# Minibinder substitutions against an Actinomycetota phasin

The starting design is a 78-residue minibinder of three helices, set against a helical surface of a phasin protein from Actinomycetota. Structures and binding outcomes here are all computed, not measured.

Target sequence: MNSTELAPLGGAFSSNGLAQMSGSMQRQAGREIERVQAQALVADTREQGRALLTNTALQNVGALSALEQHLIQVAPIGEARYKHIVDAYAMGAAQAIQRW

Starting design: SVAEEIAEALEEYGEENPDAEVLDVIRDLVESLKAQSELEDAYLDLQESGGSEESLRKLREAFDRVREVLRRRRRRAQ

Modelled complex:
Amino acid sequence: MNSTELAPLGGAFSSNGLAQMSGSMQRQAGREIERVQAQALVADTREQGRALLTNTALQNVGALSALEQHLIQVAPIGEARYKHIVDAYAMGAAQAIQRW
Amino acid sequence: SVAEEIAEALEEYGEENPDAEVLDVIRDLVESLKAQSELEDAYLDLQESGGSEESLRKLREAFDRVREVLRRRRRRAQ
Repeated sequence: MNSTELAPLGGAFSSNGLAQMSGSMQRQAGREIERVQAQALVADTREQGRALLTNTALQNVGALSALEQHLIQVAPIGEARYKHIVDAYAMGAAQAIQRW
Repeated sequence: SVAEEIAEALEEYGEENPDAEVLDVIRDLVESLKAQSELEDAYLDLQESGGSEESLRKLREAFDRVREVLRRRRRRAQ
């Protein structure tokens, strides 16, 4: 909730008091609309970010797996380490996606 | 993050093995992993700030960088 003042103008005039009450209701409605719009923007941004992170993670897992296969062929002694690194990446990426 | 740690390790491997035939793949991975780490960090900042305009702007900048990385990889795959 944006911190905006609630300034009920205690008017002594019936016509001016009604106008000020109507203006106060208009300002409160405007703040509520802006709050709802901000919440929608955040939710939309999270959905876009989740899709983008997922796409990136899937492509990176694929590329890392291909690199792992290459490294096993040229430096087989490190096979267990390469597999562990790829698994650690996949686990971390899945956790990051879940936190979105 | 794990993505940043792996990017740093791959960067070091590429420097130690400059004639490796997979250097282009390593460079693309490093770029993509660093962009992913930046996106993850920007999202955490958004959560901690409760959705401030500054944190949303930073997150959009991270989106743009990740989209650019993905676009370049798709173009190279063609």

Helix 2 runs along the target: its Val22 and Ile26 rest on target His70 and Leu67, Leu29 covers Asn60, Ala63 and Leu64, and Leu39 and Tyr43 reach Trp100. Ser32 and Gln36, in the same helix, hydrogen-bond to target Asn60, as does Arg73 in helix 3. Helix 3 also lays Phe63 across the target between Thr45 and Leu52, while helix 1 touches target Leu71, Ile85 and Tyr89.

Each mutant is made from, and compared with, the working design, meaning the best so far. Substitutions always refer to the binder.

## A9I

In the predictions, A9I appears to boost binding. Neither alanine nor isoleucine at this helix 1 position makes steady contact with the target, so the contacts leave the gain unexplained. The larger hydrophobic side chain may firm up the binder's own packing. Ile9 joins the working design.

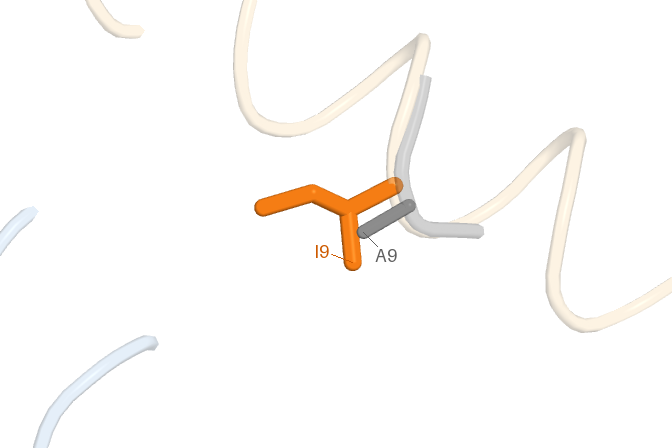
A9I with no target residue near enough to draw, in the close-up colours of gray for the old side chain, orange for the new and blue for the target. Each close-up shows one of several predicted models, with close polar atoms joined by dashes; the discussion ignores those that don't recur across predictions.

## L29E

L29E is a large predicted loss for binding. Leu29, in helix 2, lies against target Ala63 and Leu64, whereas the mutant has no reliable modelled placement. Burying a carboxylate against these nonpolar side chains would be costly, which is a likely cause. Leu29 stays.

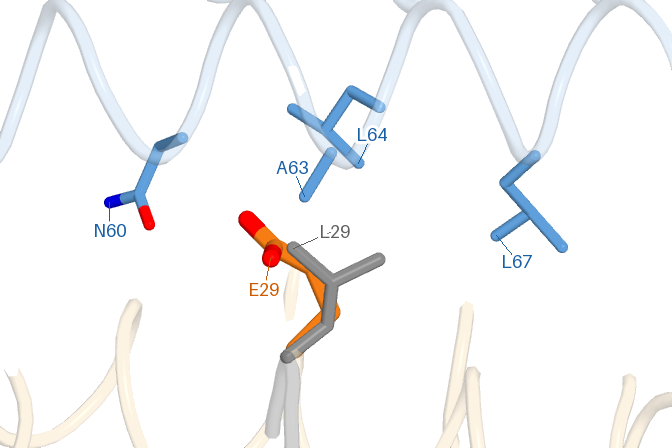
L29E beside target Asn60, Ala63, Leu64 and Leu67.

## A3E, E21I and L29V

The combination of A3E, E21I and L29V is worth a look because it is predicted to impair binding severely. Beforehand, Ala3 grazes target Tyr89, Glu21 leans on His70, and Leu29 covers Ala63 and Leu64. Afterwards the binder's position is uncertain. Valine may be too short for that patch, but its effect cannot be separated from the other two. All three are dropped.

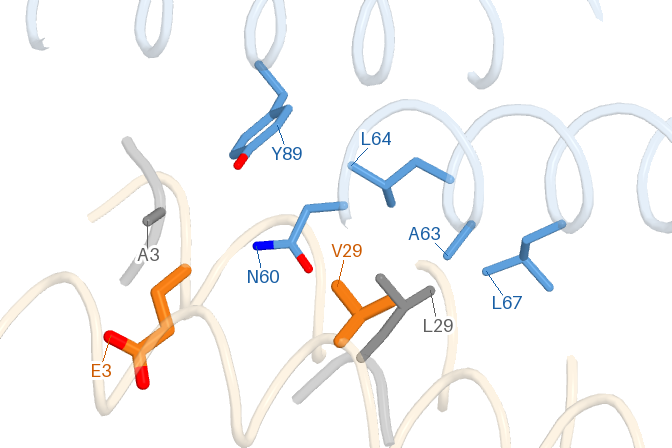
L29V and A3E, with the mutant laid onto the earlier design's pose, near target Asn60, Ala63, Leu64, Leu67 and Tyr89.

## I6A, L56Y and R73V

Once I6A, L56Y and R73V are made, the binder is expected to grip the target far more loosely than the working design does. Ile6 nestles against target Ile85 and Tyr89, while alanine only brushes Tyr89. Position 56 trades target Leu41 for Thr45. Valine cannot reproduce Arg73's hydrogen bonds to target Asn60 and the Gln59 backbone.

Binder Leu29 gains contact with target Asn60, but the lost packing and hydrogen bonds plausibly outweigh this. The mutant is set aside.

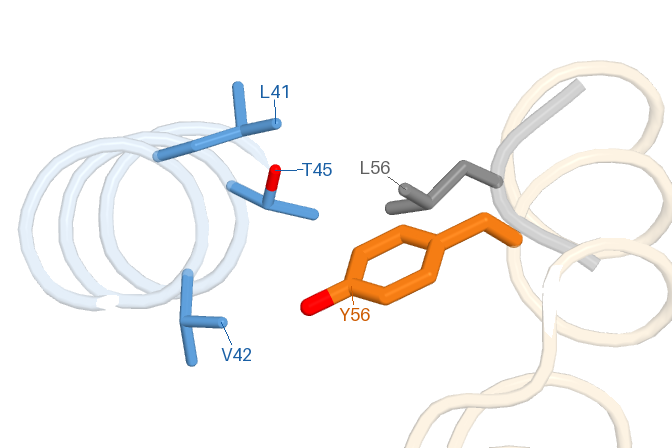
L56Y beside target Leu41, Val42 and Thr45.

## L29F

With L29F in place, the target is predicted to be engaged much less well than by the working design, and no dependable pose emerges. Phenylalanine is hydrophobic like leucine, so its rigid ring may simply not fit against target Ala63 and Leu64. Taken with L29E, this suggests that both shape and polarity matter here. Leu29 is retained.

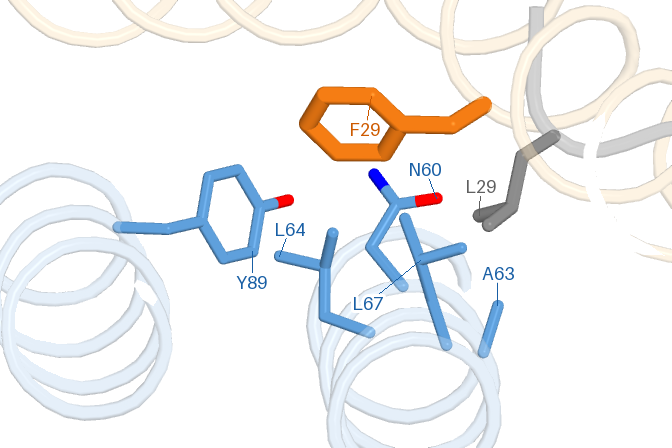
L29F among target Asn60, Ala63, Leu64, Leu67 and Tyr89.

## I6K, R60E and F63G

As modelled, I6K, R60E and F63G together appear to compromise binding badly, leaving the arrangement of the complex in doubt. Lysine brings a charge to where Ile6 meets target Ile85 and Tyr89. Glycine removes the ring covering target Thr45, Gln48, Gly49 and Leu52, and may loosen helix 3. Binder Arg60, whose charge is reversed, only skims target Leu41. Any of these could contribute, and none is kept.

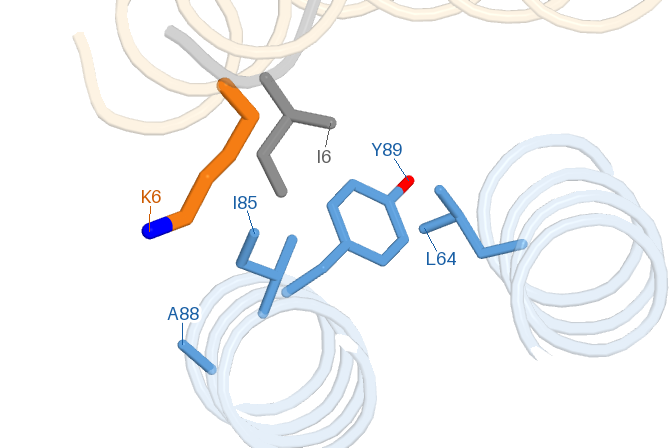
I6K near target Leu64, Ile85, Ala88 and Tyr89.

## D19Y

D19Y is a large computed loss for binding. Asp19, in the loop between helices 1 and 2, hydrogen-bonds to target His70. With tyrosine there, the binder cannot be placed with confidence. The bulky ring may crowd this edge of the interface or disturb the loop. Asp19 stays.

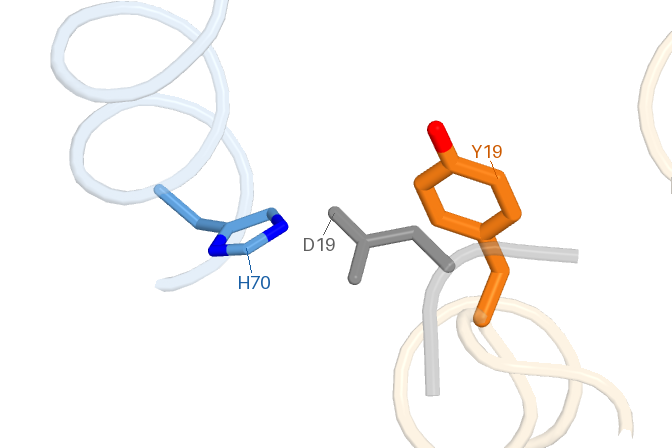
D19Y next to target His70.

## D19N

D19N is worth a look because it leaves predicted binding about where it is. Asparagine loses the hydrogen bond to target His70 and makes no other lasting contact. That bond therefore seems dispensable, and tyrosine's cost more likely comes from its bulk or the loop's shape. The working design keeps Asp19.

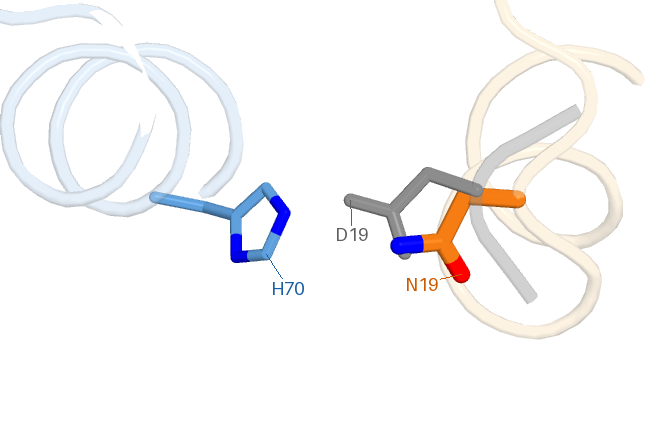
D19N next to target His70.

## Q36W, E40M and L56K

Once Q36W, E40M and L56K are made, the modelled grip on the target is looser than the working design's. Trp36 reaches target Leu53, Thr56, Ala57, Ala93 and Ile97 and bonds to the Leu53 backbone, but gives up glutamine's hydrogen bonds to Asn60 and Tyr89. Met40 settles against target Leu53, Ala96, Ile97 and Trp100, with a backbone hydrogen bond to Trp100, where Glu40 makes only glancing contact.

Lys56 loses leucine's hold on target Leu41, and binder Leu70 leaves Gln59. The added hydrophobic contact apparently does not cover these losses, and the set is discarded.

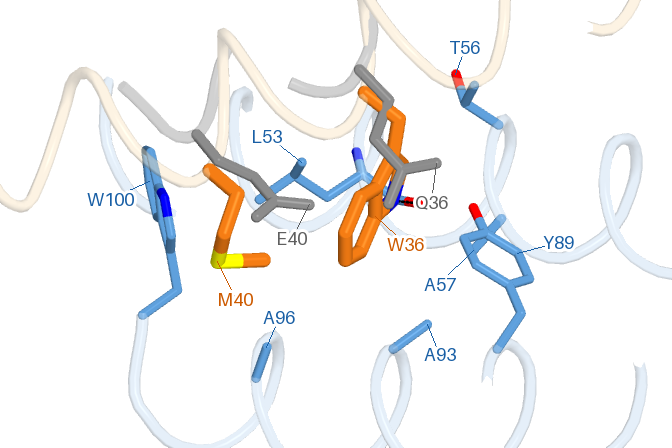
Q36W and E40M among target Leu53, Thr56, Ala57, Tyr89, Ala93, Ala96 and Trp100.

## E40G, L46A and L59M

With E40G, L46A and L59M in place, predicted engagement is far poorer than for the working design, and the pose is unresolved. Glu40 lightly touches target Leu53 and Ala96, Leu46 brushes Val42, and Leu59 rests on Thr45. These modest contacts hardly explain so large a drop, although glycine and a trimmed leucine might destabilize helix 2. None carries forward.

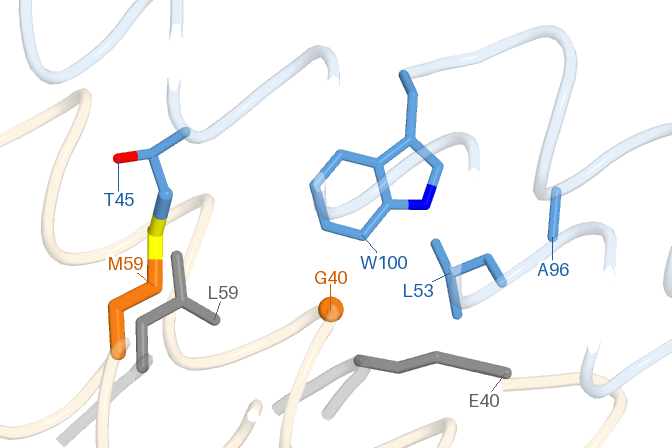
L59M and E40G near target Thr45, Leu53, Ala96 and Trp100.

## L39I

By the calculations, L39I appears to compromise binding heavily. Both residues contact target Leu52, Leu53 and Trp100 from helix 2, so the partners alone offer no explanation. Isoleucine branches closer to the backbone, which may suit the helix or this pocket less well. Leu39 stays.

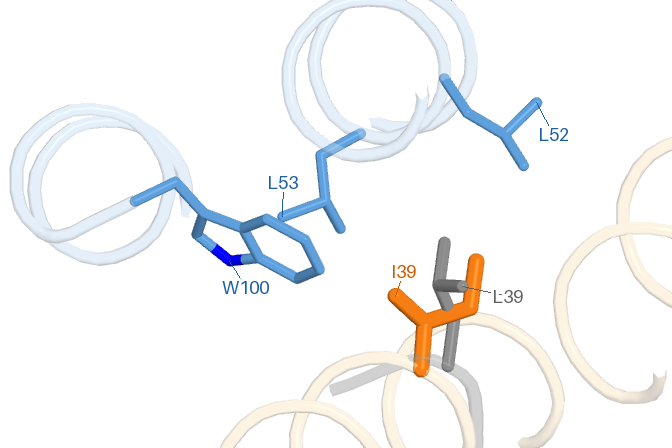
L39I against target Leu52, Leu53 and Trp100.

## D19Y, I26A and R67Q

Combining D19Y, I26A and R67Q is a large predicted loss for binding, with no trustworthy pose. The replaced residues contact target His70, Leu67 and Leu52, respectively. D19Y is already very costly alone, so this mutant says little about shortening Ile26 or removing Arg67's charge. It is not adopted.

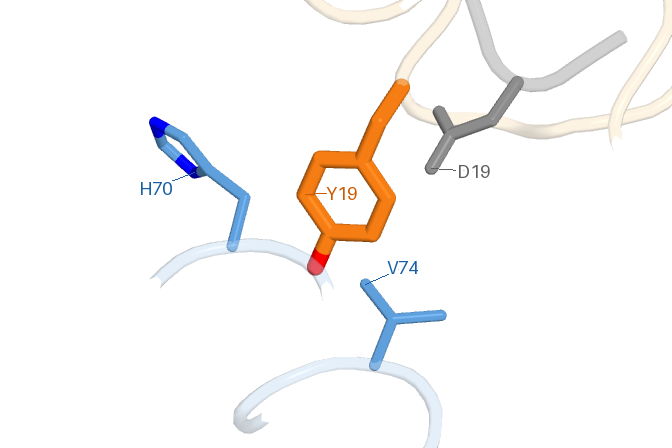
D19Y near target His70 and Val74.

## L39Y, G51S and R73V

The set L39Y, G51S and R73V is worth a look because it sharply impairs computed binding, and the binder finds no convincing placement. Tyrosine may overfill Leu39's space among target Leu52, Leu53 and Trp100, while valine cannot make Arg73's hydrogen bonds to Gln59 and Asn60. Gly51, in a binder loop, only grazes target Val42. The effects cannot be separated, and the working design is unchanged.

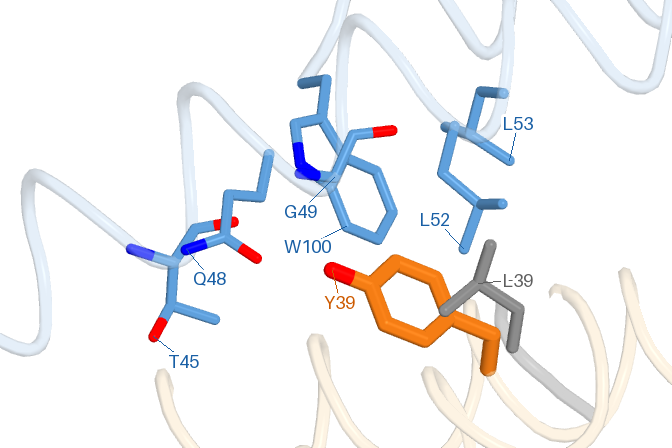
L39Y among target Thr45, Gln48, Gly49, Leu52, Leu53 and Trp100.

## A3S, E21Q and Y43F

Once A3S, E21Q and Y43F are made, the binder is predicted to hold the target more loosely than the working design does. Phe43 still lies against target Arg46 and Trp100 but loses tyrosine's hydrogen bonds to both. Gln21 has less contact with target His70 than Glu21, and Ser3 brushes Tyr89 just as alanine does.

Binder Glu40 gains target Trp100, while Leu39 loses Leu53. The loss could arise at several places, and the mutant is not kept.

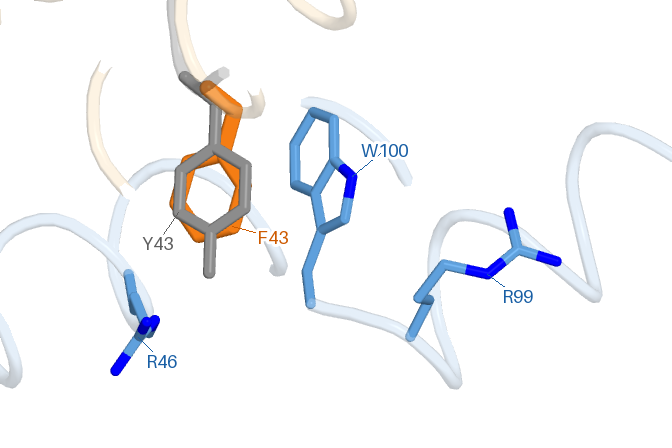
Y43F beside target Arg46, Arg99 and Trp100.

## F63M

With F63M in place, the modelled target is engaged better than by the working design. Methionine covers the same target residues, Thr45, Gln48, Gly49 and Leu52, and binder Leu59 gains contact with Trp100. A flexible side chain may follow the shallow surface over Gly49 better than a ring does, letting helix 3 settle. Met63 joins the working design.

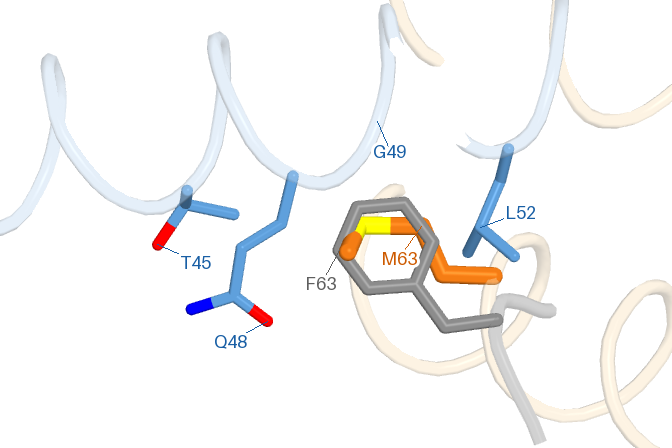
F63M over target Thr45, Gln48, Gly49 and Leu52.

## R73K

In the predictions, R73K appears to be neutral. Lysine preserves the hydrogen bond to target Asn60, and binder Arg60 picks up contact with target Leu41. Either long, positively charged donor seems adequate here. The working design retains Arg73.

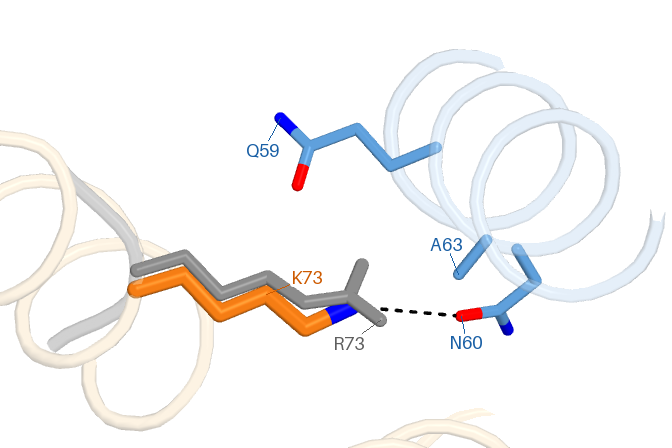
R73K near target Gln59, Asn60 and Ala63.

## L70Q

L70Q is computed to be binding-neutral. This helix 3 position exchanges packing against target Gln59 for a hydrogen bond to Thr56, while binder Met63 loses Thr45. The polar surroundings seem to accept either kind of side chain. Leu70 stays.

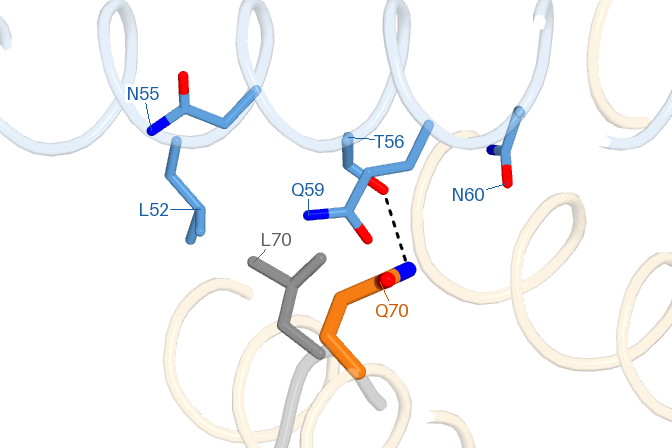
L70Q among target Leu52, Asn55, Thr56, Gln59 and Asn60.

## V2I, V25F and Y43G

The combination of V2I, V25F and Y43G is worth a look because it improves predicted binding. Position 2 moves from target Gly92 to Ile85 and Tyr89. Phe25 reaches target Ala63, whereas Val25 has no steady contact. Gly43 gives up tyrosine's packing and hydrogen bonds with target Arg46 and Trp100, keeping only a faint touch on Trp100.

Helix 1 appears to reseat. Its Ile6 leaves target Ile85 and Tyr89 for Leu67, Glu5 meets Ile85, and Glu8 forms a salt bridge with Arg81. These gains may outweigh the loss of Tyr43, though no single substitution can be credited. All three are carried forward.

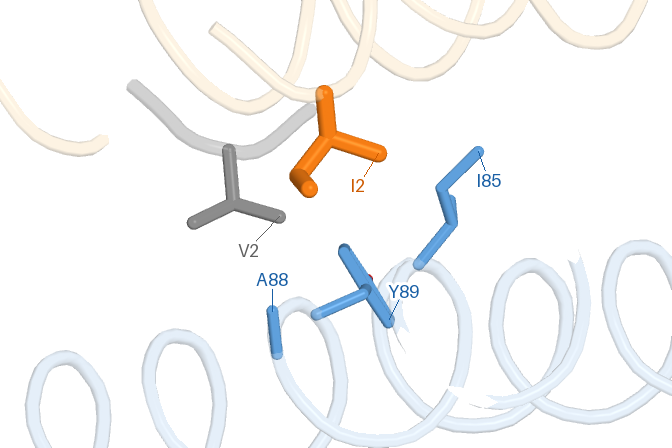
V2I, with the old binder laid onto the new pose, beside target Ile85, Ala88 and Tyr89.

## The final design

The best design overall carries V2I, A9I, V25F, Y43G and F63M. Its predicted binding is far better than the starting design's, and its modelled interface is confident.

Final design: SIAEEIAEILEEYGEENPDAEVLDFIRDLVESLKAQSELEDAGLDLQESGGSEESLRKLREAMDRVREVLRRRRRRAQ

Binder Ile9 now lies against target Leu71, Arg81 and Tyr82, and both Glu8 and Glu12 form salt bridges with Arg81.

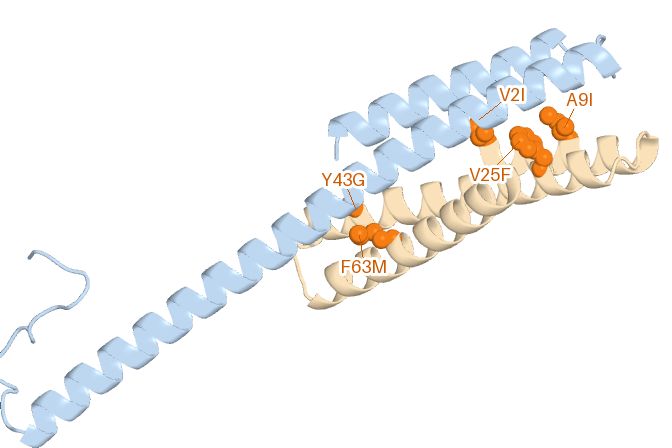
The whole final complex, with the target pale blue, the binder pale orange and the side chains that differ from the start as orange spheres.

## What the target wants

The predictions favor well-fitted aliphatic side chains along the centre of the interface. The clearest cases are binder Leu29 against target Ala63 and Leu64, and Leu39 against Leu52, Leu53 and Trp100. Methionine is preferred to phenylalanine at binder position 63, over target Gly49. Isoleucine at 9 is favored, and the best model adds hydrophobic cover from Ile2, Ile6, Phe25 and Ile26.

Polar partners complete the modelled interface. Binder Ser32, Gln36 and Arg73 hydrogen-bond to target Asn60, with lysine serving equally at 73, and helix 1 glutamates pair with target Arg81. Binder position 70 accepts leucine or glutamine, and the hydrogen bonds from Asp19 and Tyr43 appear dispensable.

The predictions disfavor glutamate or phenylalanine at binder position 29, isoleucine at 39 and tyrosine at 19. Shrinking Ile6 or giving it a charge, shortening Arg73 to valine and replacing Gln36 with tryptophan also look risky, although that evidence comes only from combined substitutions.